Client: The target is a DUF2573 domain-containing protein from Paenibacillus: MTDNLSASFDALLEKYADLLTGHTDTATVEKVKMWALYNHMHKTMPNLTRHWNNANPEGKAAVRALFEEIKQMNEAHRANEGDEQ

The starting antibody Fv, numbered sequentially along each chain, is: VH: EVQLQESGPSLVKPSQTLSLTCSVTGDSITRNYWSWIRKFPGNKLEYMGYIDEDGDTLYHPSLKSRISITRDTSKNQHYLQLSSVTTEDTATYYCANGPLNYWGEGTLVTVSA VL: DIVLTQSPATLSVTPGDSVSLSCRASQSVDIALHWYQQKSHESPRLLIKYARYRQSGIPSRFSGSGSGTDFTLSINSVETEDFGMYFCQQSRSAIPTFGGGTKLEIK

Consultant: Nothing here is measured; every structure and every effect on binding is a model's prediction.

Client: In the first round, does H:E53R+H:D54E+H:L58I leave binding intact? H: and L: mark the antibody's heavy and light chains, and target residues go unprefixed.

Consultant: No, it is predicted to impair binding. In CDR-H2, H:E53 forms a salt bridge with R64 and H:D54 with K60, while H:L58 only grazes E58 and A61. The variant has no reliable pose. Putting arginine opposite R64 plausibly turns attraction into repulsion, but the three replacements cannot be judged separately.

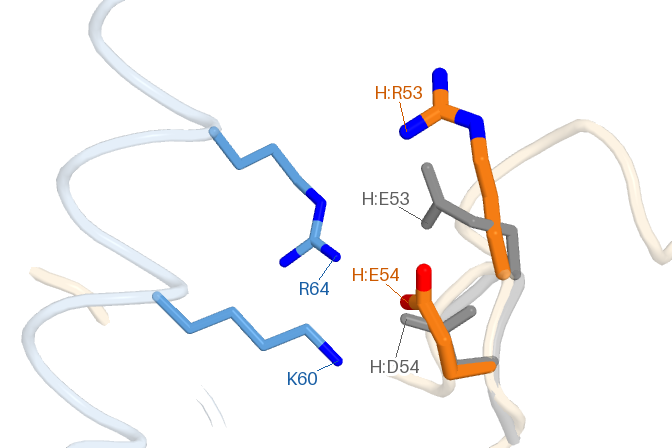
H:D54E and H:E53R laid onto the earlier pose by K60 and R64, with old side chains gray, new ones orange and target residues blue. The close-ups each come from a single predicted structure, whose polar contacts are dashed; the description keeps to bonds found in a majority of the models.

Client: Would L:Y50L be considered an affinity-maturing change?

Consultant: Yes, it matures predicted affinity and becomes the incumbent. In CDR-L2, leucine packs against E69 and Q72 just as tyrosine does, and neighboring L:Y53 gains packing on Q72. The smaller side chain may let the loop settle better against the helix.

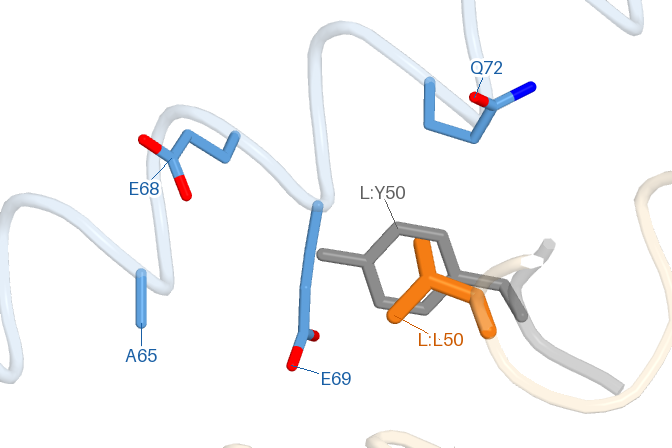
L:Y50L with A65, E68, E69 and Q72.

Client: Would you keep H:D52L+H:L58G+L:Y53L or drop it?

Consultant: Drop it; predicted binding suffers badly, and no dependable pose emerges. In the incumbent, H:D52 bridges to K60 and R64, H:L58 brushes P57, and L:Y53 hydrogen-bonds to the target's H23 while lying against Q72, M73 and A76. Leucines supply neither the charge nor the hydroxyl, and glycine may loosen CDR-H2. Any of these could contribute.

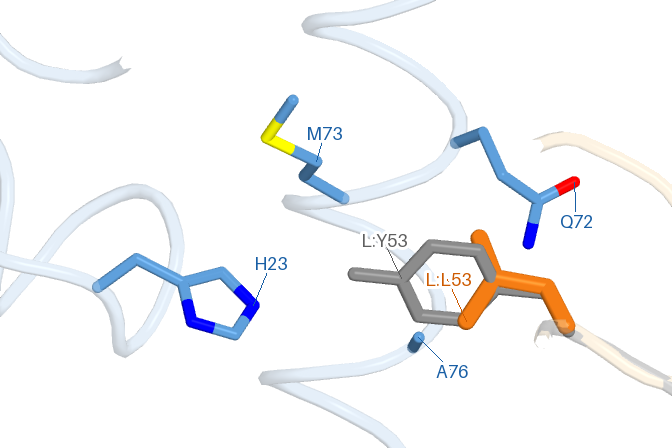
L:Y53L laid onto the earlier pose, with the target's H23, Q72, M73 and A76.

Client: Does binding survive L:K49N?

Consultant: Yes, it is essentially untouched in the model. This framework lysine just before CDR-L2 hardly reaches Q72, whereas asparagine packs against it and makes a hydrogen bond. An exposed hydrogen bond may only replace one to water, which could explain the lack of gain. The incumbent keeps lysine.

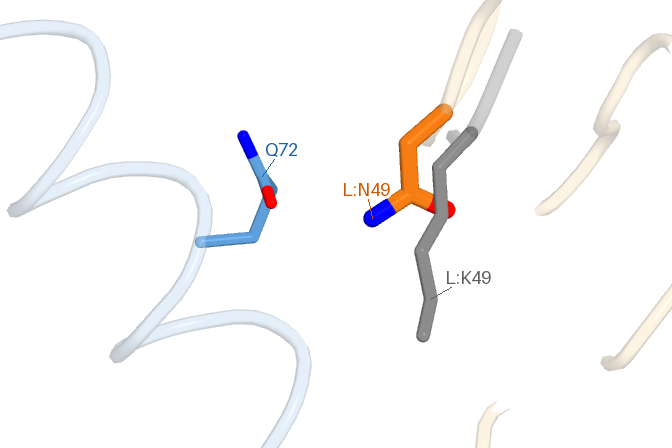
L:K49N with Q72.

Client: Does L:A32S count as affinity-maturing?

Consultant: Yes, computed affinity improves, giving a new incumbent. The alanine in CDR-L1 skims E69, and the serine skims A65 in a shifted pose. H:D54 now rests on R50, and L:K49 and L:L50 on E68. Lost are the H:Y33 hydrogen bond to E68 and the salt bridges from H:D52 to R64 and H:D54 to K60. The serine's own contact does not explain the gain.

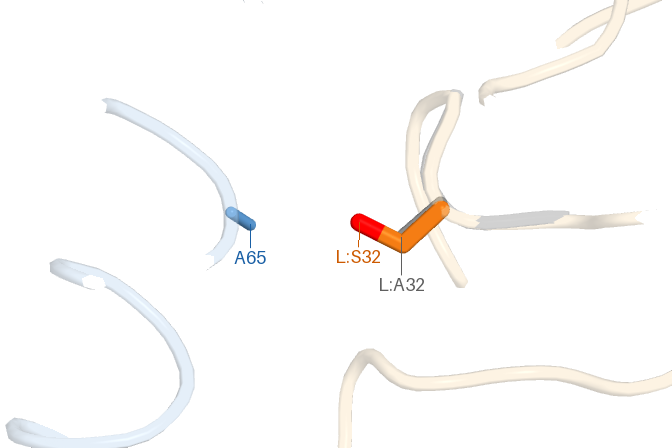
L:A32S with A65, the old binder laid onto the new pose.

Client: On that incumbent, would you keep or drop L:L50Y?

Consultant: Drop it; modelled binding suffers. Leucine packs on E68 and E69, while the restored tyrosine packs on E69 and Q72 and hydrogen-bonds to the E69 backbone. The pose moves, recovering the links from H:Y33 to E68 and H:D52 to R64, but losing the packing of H:D54 on R50, L:K49 on E68 and L:A94 on P57. The ring seems to favor a poorer arrangement despite its added polar contacts.

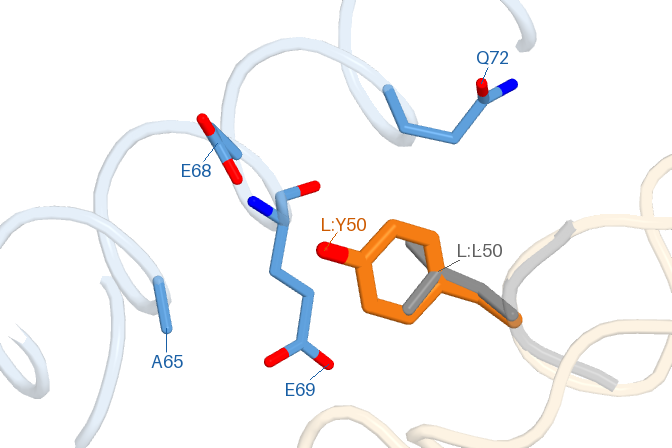
L:L50Y with A65, E68, E69 and Q72, the old binder laid onto the new pose.

Client: Does H:Y50D leave binding intact?

Consultant: Yes, and it improves it in the prediction, so it is carried forward. The tyrosine at the start of CDR-H2 makes only glancing contact with K60 and R64. Aspartate forms a salt bridge with R64, while H:D52 gains packing on K60 and L:K49 on Q72. The likely benefit is a charged partner for an arginine that had lost its bridge to H:D52.

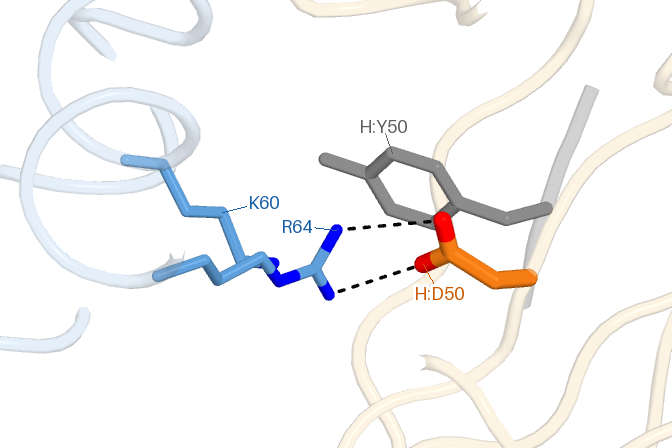
H:Y50D with K60 and R64.

Client: Would L:L50D mature affinity?

Consultant: No, it erodes predicted affinity. Leucine sits against E68, E69 and Q72, and aspartate scarcely touches them. H:P99 picks up packing on E68, but the incumbent stays. A short acid probably gives up useful packing while bringing negative charge near two glutamates.

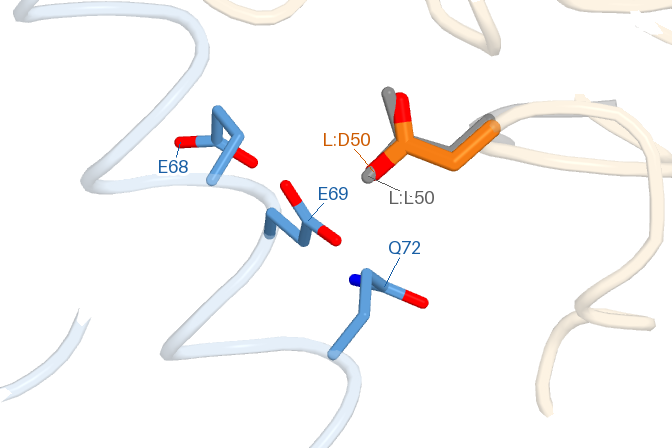
L:L50D with E68, E69 and Q72.

Client: Is H:D50I one to keep or drop?

Consultant: Drop it; binding is expected to suffer severely. The aspartate's bridge to R64 disappears, and isoleucine finds no lasting contact. In a shifted pose, H:D52 pairs with R64, and H:D54 and H:D56 with K60, while those two lose their hold on R50 and H:D52 its packing on K60. Which acid meets which base appears to matter more than simply having salt bridges.

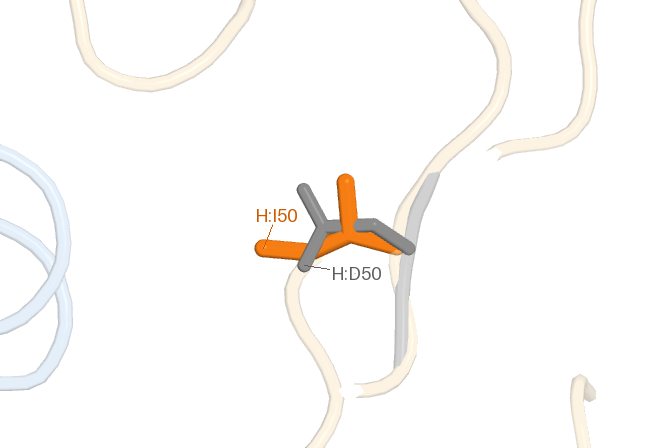
H:D50I, with the old binder laid onto the new pose and no target residue close enough to draw.

Client: With H:D50 now in place, does L:L50Y leave binding intact?

Consultant: No, it sharply impairs predicted binding. Leucine's packing across E68, E69 and Q72 gives way to packing on E68 alone and a hydrogen bond to the A65 backbone. H:P99 gains contact with E68 as L:K49 loses it. Again, the ring seems to fit this spot less well, so leucine stays.

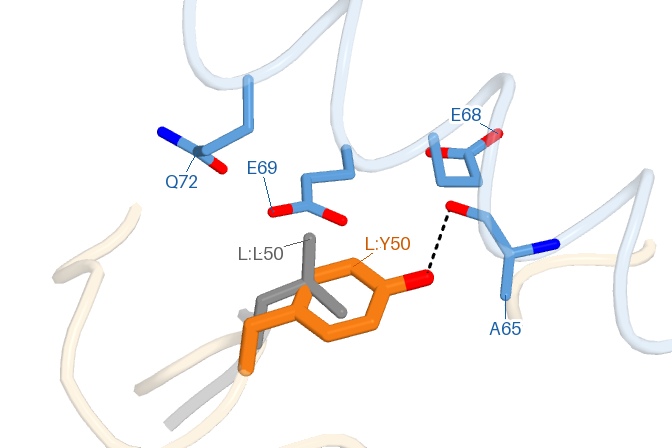
L:L50Y with A65, E68, E69 and Q72.

Client: Would L:S32W be considered affinity-maturing?

Consultant: No, computed affinity erodes steeply, and it is not carried forward. Serine only just reaches A65, and with tryptophan there is no trustworthy pose. Since alanine and serine are both accommodated, I infer too little room for so large a ring.

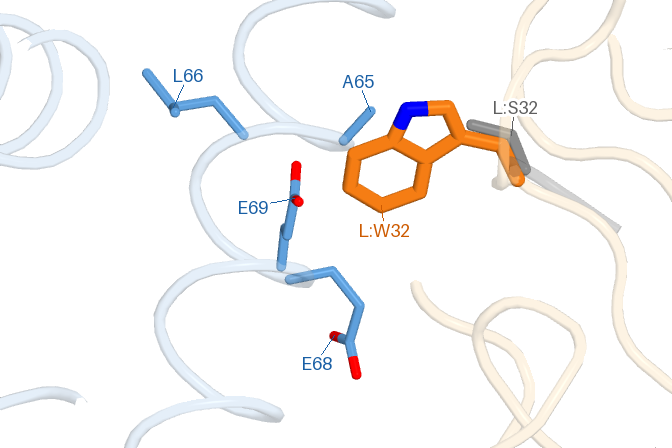
L:S32W laid onto the earlier pose, with the target's A65, L66, E68 and E69.

Client: Would you keep or drop H:D50T?

Consultant: Drop it; modelled binding suffers heavily. Threonine loses the R64 bridge and holds no stable contact. H:D52 and H:E53 take over R64, H:D56 switches from R50 to K60, H:D54 leaves R50, and L:K49 leaves E68. With tyrosine, isoleucine and threonine all trailing aspartate, this position probably needs the charge, and smallness or polarity is not enough.

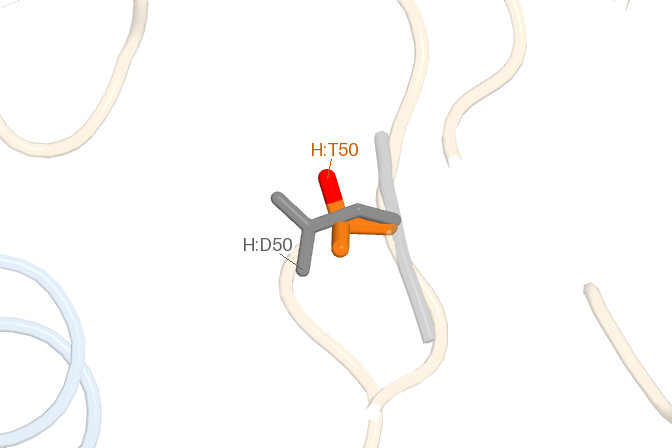
H:D50T, with the old binder laid onto the new pose and no target residue near enough to show.

Client: Does H:D54T preserve binding?

Consultant: Yes, it is predicted to be about the same, and the incumbent stands. Aspartate packs on R50 and hydrogen-bonds to the target's H42. Threonine keeps the packing and hydrogen-bonds to R50, while H:E53 takes up the bond to H42. A small polar side chain seems sufficient here.

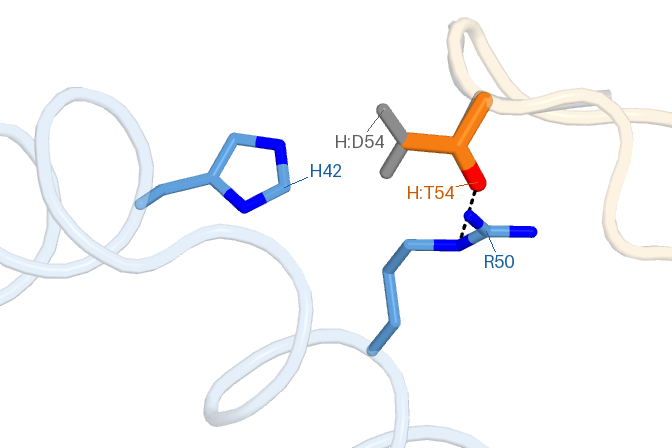
H:D54T with the target's H42 and R50.

Client: Is H:D56N an affinity-maturing change?

Consultant: No, it erodes expected affinity, so aspartate stays. This CDR-H2 acid forms a salt bridge with R50, whereas asparagine merely brushes N54. The two are nearly the same shape, which points to the charge as what matters.

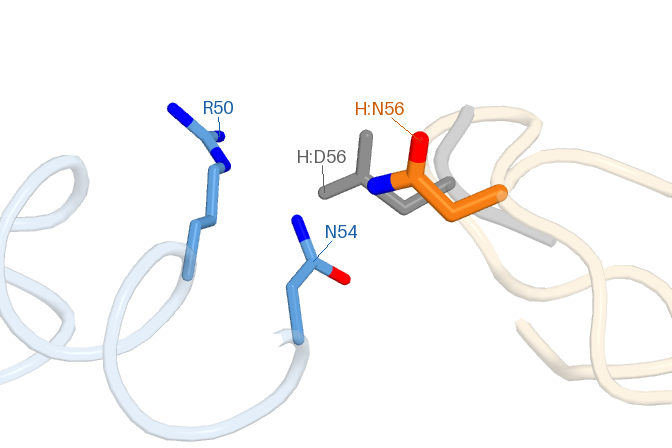
H:D56N with R50 and N54.

Client: Would you keep or drop H:N101D+L:Q55M+L:P96Y?

Consultant: Keep it; predicted binding improves, and it becomes the incumbent. In CDR-H3, H:N101 grazes K71, while its aspartate replacement sits near the like-charged E68. In CDR-L2, methionine trades the L:Q55 hydrogen bond to Q72 for a faint touch. In CDR-L3, L:P96 has no steady contact and tyrosine just reaches R64.

Those contacts do not explain the gain, and no single replacement can be credited. The reorganization around E68 may help: L:K49 turns its packing there into a salt bridge and H:P99 packs against it, although L:L50 lets go.

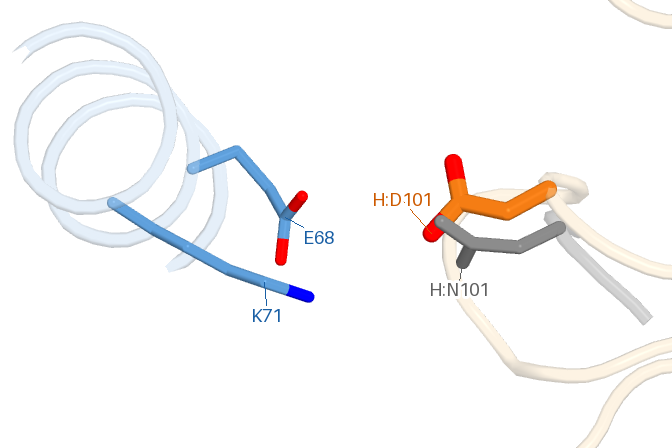
H:N101D with E68 and K71.

Client: Does H:Y33L leave binding intact?

Consultant: No, it greatly impairs binding in the model. This CDR-H1 tyrosine packs on R64, while leucine lands on E68 in a shifted pose. H:D52 loses its packing on K60, and H:P99 and H:D101 move away from E68. An aromatic face suits arginine's flat, charged end, and leucine probably cannot stand in for it.

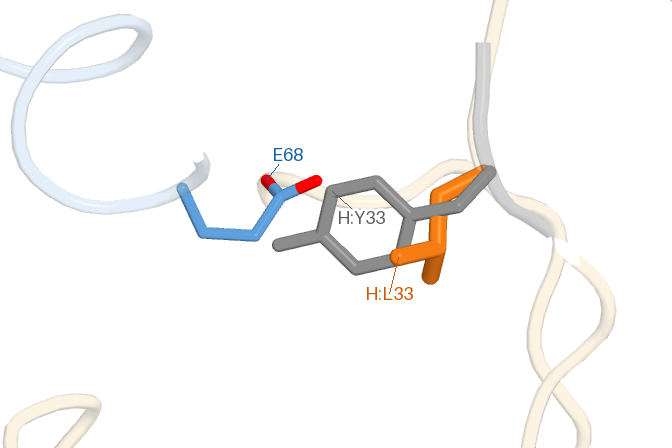
H:Y33L with E68, the old binder laid onto the new pose.

Client: Which design comes out best overall?

Consultant: The incumbent carrying H:Y50D+H:N101D+L:A32S+L:Y50L+L:Q55M+L:P96Y. It is predicted to bind far better than the start, with a confidently modelled interface. Its sequence is: VH: EVQLQESGPSLVKPSQTLSLTCSVTGDSITRNYWSWIRKFPGNKLEYMGDIDEDGDTLYHPSLKSRISITRDTSKNQHYLQLSSVTTEDTATYYCANGPLDYWGEGTLVTVSA VL: DIVLTQSPATLSVTPGDSVSLSCRASQSVDISLHWYQQKSHESPRLLIKLARYRMSGIPSRFSGSGSGTDFTLSINSVETEDFGMYFCQQSRSAIYTFGGGTKLEIK

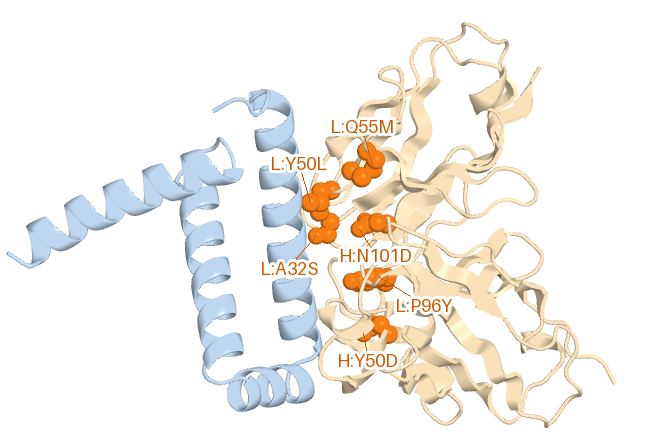
The final complex, with the target pale blue, the binder pale orange and side chains that differ from the start as orange spheres.

Client: What does this target want from a binder?

Consultant: The predictions favor well-placed acids against the basic part of its helical surface: H:D50 for R64, H:D56 for R50 and H:D52 for K60, although H:D52 is never replaced alone. They also favor the aromatic H:Y33 against R64. H:D54 can be another small polar residue, such as threonine.

Further along, they favor the compact, hydrophobic L:L50 against E69 and Q72, and a small residue at L:32, with serine preferred to alanine. L:K49 pairs with E68, though asparagine does as well in an earlier arrangement. The remaining contacts are not tested singly: H:P99 on E68, L:I31 on E69, L:Y53 on Q72 and A76, and L:A94 on P57 with a backbone hydrogen bond to E58.

They argue against neutralizing H:D50 or H:D56, trading H:Y33 for leucine, putting tyrosine or an acid at L:50, and crowding L:32. An extra hydrogen bond or salt bridge is not in itself a predicted gain, especially when the pose shifts away from R50 to make it.